The target is a phasin from Sphingomonadales, or possibly one domain of it. Phasins coat the polymer storage granules of bacteria. The binding site is largely helical, with some adjoining loops, and mixes nonpolar side chains with polar and charged ones.

Target sequence: MLNERKRAAAPIAKSINEVEASLNATMKHMGELMSNIANARMAPGTRMPLTAGMDASEKLLDAATGVTQTYRTVVEAHADLAQDQADIGLKAVSWGDNHECPPMGDAEEQPAPQLRAV

Starting sequence of the 72-residue minibinder: MTIREELEELIERARQEPDPARRALVVGALESLLEAPDMSPEMQKRFLEKAAAFVPMVPGGQEDFEEWLRRQ

Here is the predicted structure of the unmutated complex.
């Protein structure tokens, strides 16, 4: 039923958008942290040891790569969920009206669970 | 143009990126590459390898770097 499907989909959509927003904020903060470390290392008068902050910067580069890849993977999962919802939503679009819709197809501009095709 | 000058140019271009998260990430990664006076060649190579993943996030950065290598 459309209402039941909307009710199930709404928390999923909210959660994945929240995950994406959190990853974006993390990427922003990681970039700022790396900049702050680099600037402190290069600042005149800080008297930093020769390797001050370099080990941390190297680990942060690894972490930034990981967060970026995680974000990309979540975006891909979001696209998969959107495709699944479109496949289900086409069946739900006829909710409450006509009961018929074996659209010949899905060929009619519907995303079609064209699953009947090969 | 020296490697440092190339990095500084890429950083300035990255500062023009309108997305705050992408801008901060790329600028931070590239600034981590700026040579400290005492970075060993081995450490510099590791940093360059790790930060190279961020060069494509600068508009035209990967193409500019590849063209520079082709001219060498």
């Amino acid at each position: 039923m459309l209402n039941e499907r909307k009710r199930a989909a709404a928390p999923i959509a909210k959660s994945i958008n929240e995950v994406e927003a959190s990853l974006n904020a993390t990427m922003k903060h990681m970039g700022e942290l790396m900049s702050n470390i680099a600037n402190a290392r290069m600042a005149p008068g800080t008297r930093m040891p020769l390797t001050a902050g370099m080990d941390a910067s190297e680990k942060l580069l690894d972490a930034a790569t990981g967060v970026t890849q995680t974000y990309r993977t979540v975006v891909e999962a979001h696209a998969d969920l959107a495709q699944d919802q479109a496949d289900i939503g086409l069946k739900a679009v006829s909710w409450g009206d006509n009961h018929e819709c074996p659209p010949m197809g899905d060929a009619e501009e519907q995303p079609a669970p064209q699953l009947r095709a090969v | 143009m020296t490697i440092r000058e190339e990095l500084e140019e890429l950083i300035e271009r990255a500062r023009q990126e309108p997305d705050p998260a992408r801008r901060a990430l790329v600028v931070g990664a590239l600034e981590s590459l700026l040579e400290a006076p005492d970075m060993s060649p081995e450490m510099q190579k590791r940093f360059l390898e790790k930060a190279a993943a961020f060069v494509p996030m600068v508009p035209g950065g990967q193409e500019d770097f590849e063209e520079w290598l082709r001219r060498q």

All structures and binding effects described here are inferred by computation, not observed in experiments. Each round compares a variant with the parent sequence, the highest-ranked design up to that point.

## Round 1: Phe47Ile

Set against the parent sequence, Phe47Ile is predicted to roughly match it. On the binder's third helix, phenylalanine lies against target Met54, Ser57, Glu58 and Leu61, and isoleucine reaches the same residues. An aromatic ring therefore seems dispensable here. The parent sequence keeps Phe47.

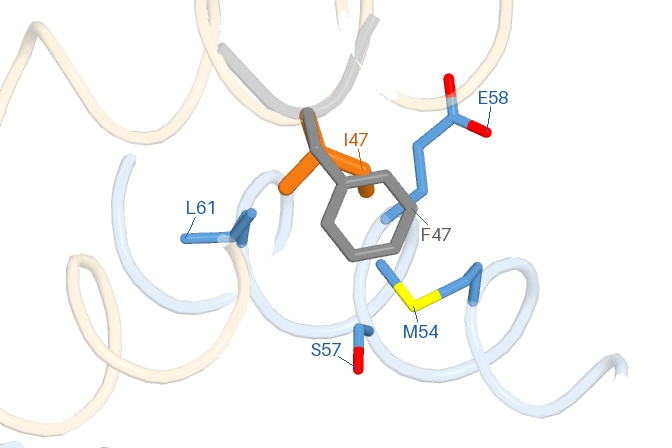
Phe47Ile, with the old side chain in gray, the new one in orange, and target Met54, Ser57, Glu58 and Leu61 in blue. In every panel, a dashed line is a polar contact in that particular model; only those that persist from model to model count as bonds in the text.

## Round 2: Ala21Gln

If Ala21Gln is made, the binder is expected to bind less well. Either side chain at this second-helix position touches target Asn24 and Lys28, but with glutamine, binder Pro20 loses target Lys28 and binder Ala24 loses target Gly31. The longer side chain may hold the helices apart. Ala21 stays.

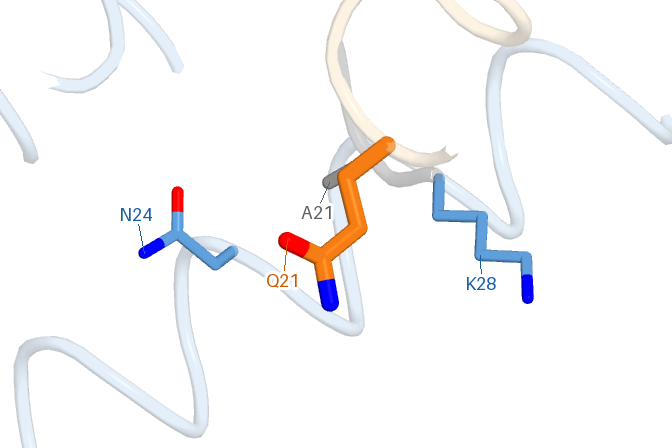
Ala21Gln beside target Asn24 and Lys28.

## Round 3: Glu35Ala

In the Glu35Ala variant, the modelled hold on the target is stronger. Glutamate, on the second helix, has no consistent partner, whereas alanine settles against target Ala38 and Met42. Binder Met57 also gains contact with target Thr68. A methyl group probably suits this nonpolar patch better than a carboxylate, which is costly to strip of water. The edit is carried forward.

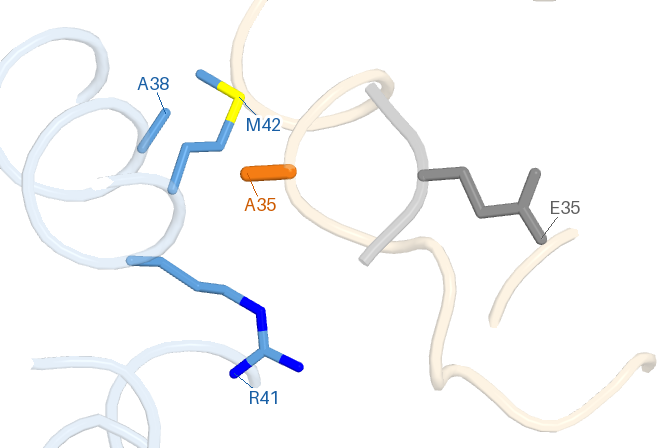
Glu35Ala near target Ala38, Arg41 and Met42, with the old binder laid onto the new pose.

## Round 4: Ala51Trp

Under Ala51Trp, predicted affinity moves downward. Alanine, on the third helix, only grazes target Leu61, and tryptophan finds no lasting contact at all. Binder Lys50 loses its salt bridge to target Glu58, while binder Ala24 and Met57 part from target Gly31 and Thr68, respectively. The bulky indole appears to disturb the wider fit, and the edit is dropped.

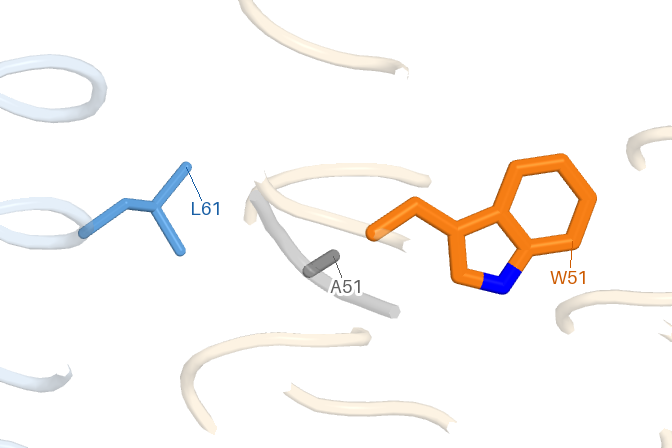
Ala51Trp beside target Leu61.

## Round 5: Ala51Trp and Pro56Val

Together, Ala51Trp and Pro56Val are predicted to underperform the parent sequence. Tryptophan now rests on target Leu61, while position 56, also on the third helix, has no regular partner before or after. Binder Lys50 stops packing against target Asp62, and binder Met57 again leaves target Thr68. Bulk at 51 remains a plausible cause, though Pro56Val is not tested alone. Neither edit is kept.

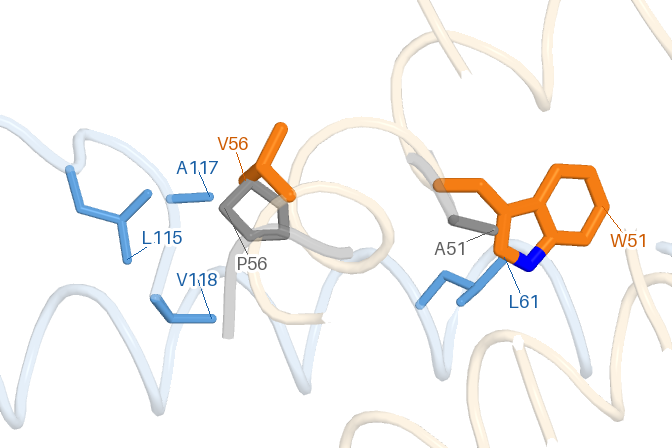
Ala51Trp and Pro56Val with target Leu61, Leu115, Ala117 and Val118.

## Round 6: Phe47Ile with Ala35 in place

If Phe47Ile is made in the parent sequence that now carries Ala35, the binder is expected to bind better. Isoleucine keeps target Met54, Glu58 and Leu61 and gives up Ser57. These contacts do not explain the gain, but the contrast with round 1 suggests that an edit's value can depend on the rest of the sequence. Ile47 is carried forward.

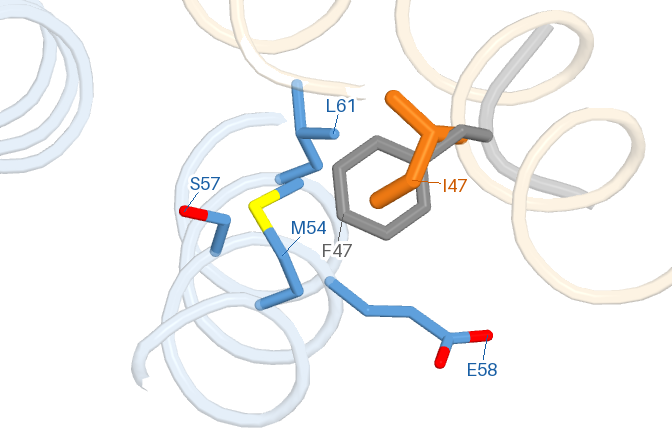
Phe47Ile among target Met54, Ser57, Glu58 and Leu61.

## Round 7: Ala24Asp

In the Ala24Asp variant, the computed hold is weaker. Alanine, on the second helix, sits against target Lys28 and Gly31. Aspartate forms a salt bridge with Lys28, but loses Gly31 and comes near the like charge of target Glu32. Binder Ala21 also loses target Lys28, although binder Leu25 gains target Ala64. Repulsion and a looser fit probably outweigh the new ion pair. Ala24 stays.

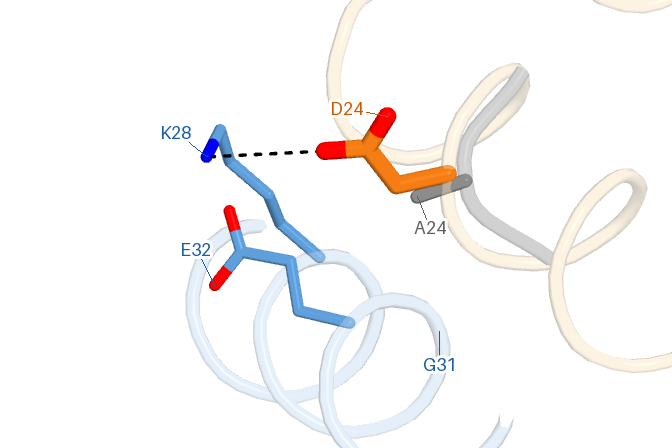
Ala24Asp with target Lys28, Gly31 and Glu32.

## Round 8: Phe54Pro

Under Phe54Pro, predicted affinity falls sharply. Phenylalanine on the third helix covers target Leu61, Ala64 and Thr65. The proline variant cannot be placed reliably on the target, so its contacts are unknown. Proline removes the aromatic surface and lacks the amide hydrogen needed for helical hydrogen bonding, and either could contribute. Phe54 is retained.

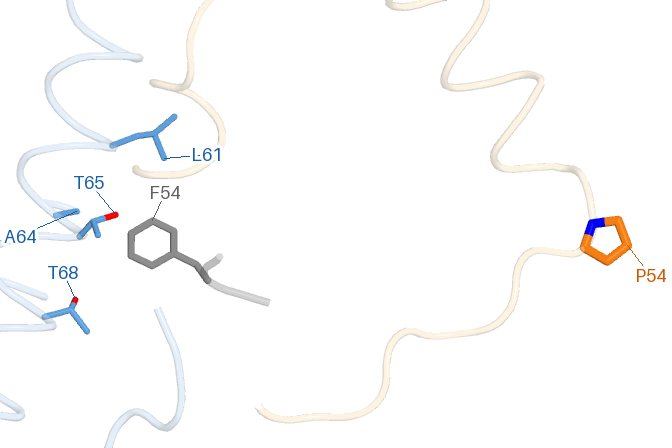
Phe54Pro laid onto the earlier design's pose, near target Leu61, Ala64, Thr65 and Thr68.

## Round 9: Ala35Tyr

Compared with the parent sequence, Ala35Tyr is predicted to do worse. Alanine touches target Ala38 and Met42, and its backbone hydrogen-bonds to target Arg41. Tyrosine lies against all of these and hydrogen-bonds to the backbone of Arg41 and Met42, but the binder shifts on the target. Making room for the ring may cost more than the new bonds return. The edit is set aside.

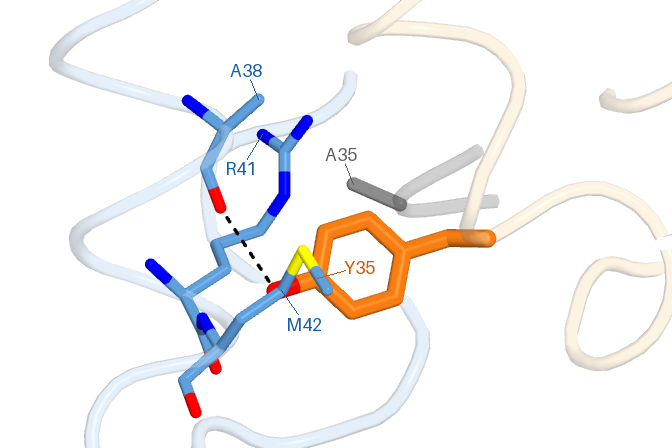
Ala35Tyr beside target Ala38, Arg41 and Met42.

## Round 10: Ala35Asp

If Ala35Asp is made, the binder is expected to bind far worse. Aspartate forms a salt bridge with target Arg41 and still touches Met42, but loses Ala38. Farther away, binder Ala21 loses target Met27. As with the original glutamate, a carboxylate seems poorly suited to this patch, even with an arginine in reach. Ala35 stays.

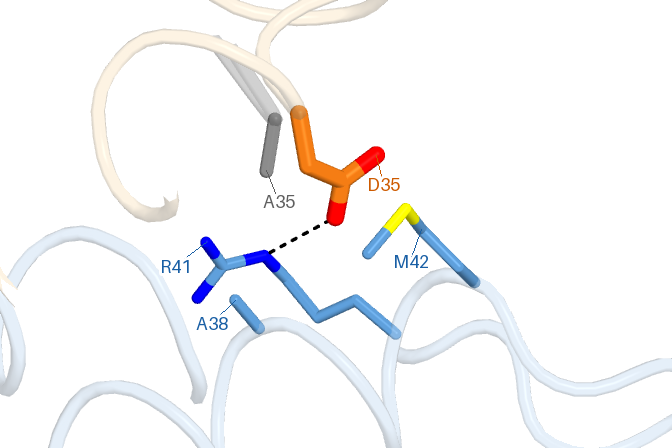
Ala35Asp near target Ala38, Arg41 and Met42, with the old binder laid onto the new pose.

## Round 11: Asp38Asn

In the Asp38Asn variant, the modelled hold is essentially unchanged. Aspartate, in the loop between the binder's second and third helices, has no settled contact, while neutral asparagine touches target Leu50. That contact apparently adds little, and the edit is not kept.

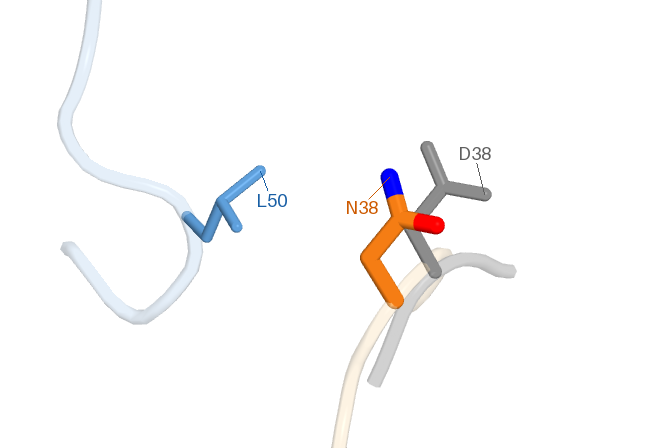
Asp38Asn beside target Leu50.

## Round 12: Ala35Trp

Under Ala35Trp, computed affinity declines. Tryptophan leans on target Arg41 and Met42, but lacks both alanine's contact with target Ala38 and its backbone hydrogen bond to Arg41. Taken with tyrosine, this suggests that the position rewards close approach more than a large nonpolar surface. The parent sequence is unchanged.

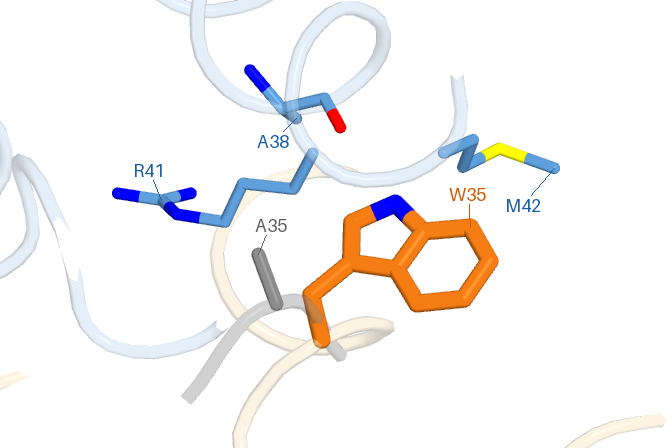
Ala35Trp with target Ala38, Arg41 and Met42.

## Round 13: Ala53Arg

Ala53Arg is predicted to stand about level with the parent sequence. Alanine, on the third helix, has no regular partner, whereas arginine forms a salt bridge with target Asp62 and the binder changes position. Binder Leu25 gains target Ala64, binder Leu33 gains target Leu61, and binder Arg46 trades packing on target Glu58 for a salt bridge with Asp55. Meanwhile, binder Ala21 and Ala24 lose target Met27 and Gly31, respectively. Gains and losses seem to cancel, and Ala53 stays.

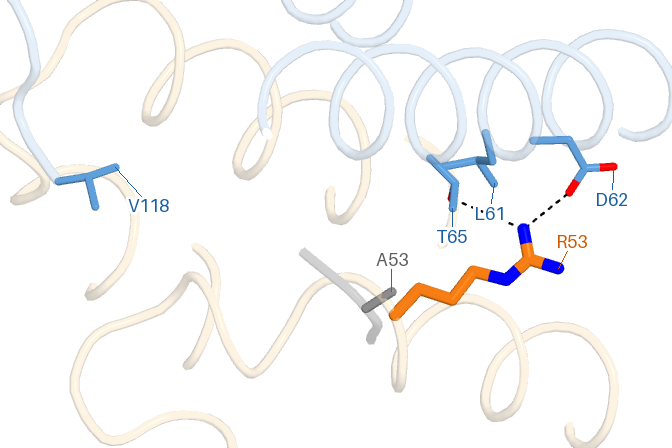
Ala53Arg with target Leu61, Asp62, Thr65 and Val118.

## Round 14: Phe54Tyr

If Phe54Tyr is made, weaker binding is expected. Tyrosine keeps target Leu61 and hydrogen-bonds to the side chain and backbone of target Thr65, but gives up phenylalanine's packing on Ala64 and Thr65. Binder Ile47 loses target Met54, while the backbone of binder Gly28 gains a hydrogen bond to target Ser35. Satisfying the hydroxyl may draw the ring out of its nonpolar seat. The edit is dropped.

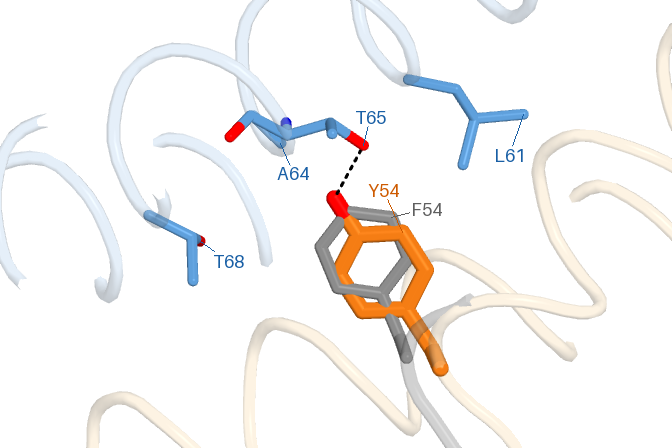
Phe54Tyr beside target Leu61, Ala64, Thr65 and Thr68.

## Round 15: Ile47Ala

In the Ile47Ala variant, the predicted hold is much weaker. Isoleucine spans target Met54, Glu58 and Leu61, while alanine merely brushes Met54. Target Glu58 also loses its packing with binder Arg46 and its salt bridge with binder Lys50. A sizeable nonpolar side chain, whether isoleucine or phenylalanine, probably fills this space and supports the charged contacts around it. Ile47 is retained.

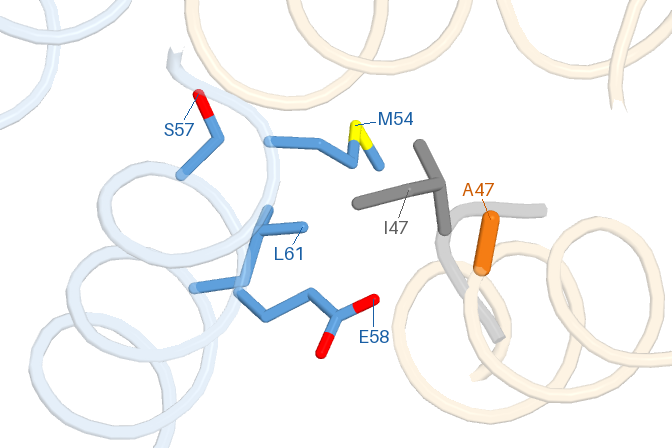
Ile47Ala among target Met54, Ser57, Glu58 and Leu61.

## Round 16: Ile3Gly and Met39Leu

Under Ile3Gly and Met39Leu together, predicted affinity moves upward. Position 3, on the first helix, makes no sustained target contact with either residue. In the binder's loop, Met39 touches target Leu50 and Met54, whereas leucine touches Thr51 and Met54. The altered loop packing may help, but an indirect effect of glycine is also possible, and neither edit is tested alone. Both are carried forward.

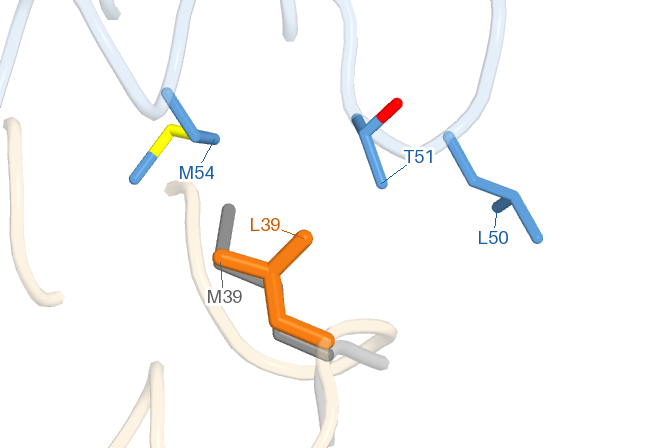
Met39Leu near target Leu50, Thr51 and Met54, with the old binder laid onto the new pose.

## The final design

The highest-ranked design carries Ile3Gly, Glu35Ala, Met39Leu and Phe47Ile. It is predicted to bind far better than the starting sequence, and its interface is modelled with confidence.

Final sequence: MTGREELEELIERARQEPDPARRALVVGALESLLAAPDLSPEMQKRILEKAAAFVPMVPGGQEDFEEWLRRQ

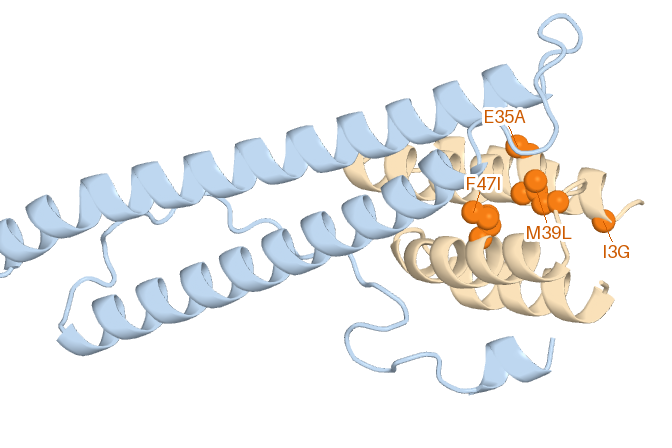
The whole final complex, with the target in pale blue, the binder in pale orange, and side chains that differ from the start as orange spheres.

## What the target wants from a binder

The predictions favor small side chains where the binder's second helix approaches the target. Alanine is preferred at 21 and 24, facing the target stretch from Asn24 to Gly31, and at 35, facing target Ala38, Arg41 and Met42. On the third helix they favor larger nonpolar groups: isoleucine at 47 against target Met54, Glu58 and Leu61, and phenylalanine at 54 against target Leu61, Ala64 and Thr65. Leucine at loop position 39 is supported only in combination with Gly3.

Other modelled contacts come from positions that are never varied. Binder Pro20, Leu25 and Leu34 rest on target Lys28, Met27 and Met42, respectively, and binder Glu31 hydrogen-bonds to target Ser35 and Asn39. Binder Arg46 and Lys50 pair with target Glu58, and Lys50 also with Asp62. Binder Glu49 reaches target Leu115, and binder Met57 reaches target Thr68 and Met104.

The predictions disfavor glutamine at binder position 21, aspartate at 24, acids or large rings at 35, alanine at 47, tryptophan at 51, and proline or tyrosine at 54. On this surface they favor close, well-sized nonpolar packing over an added salt bridge or hydrogen bond that disturbs it.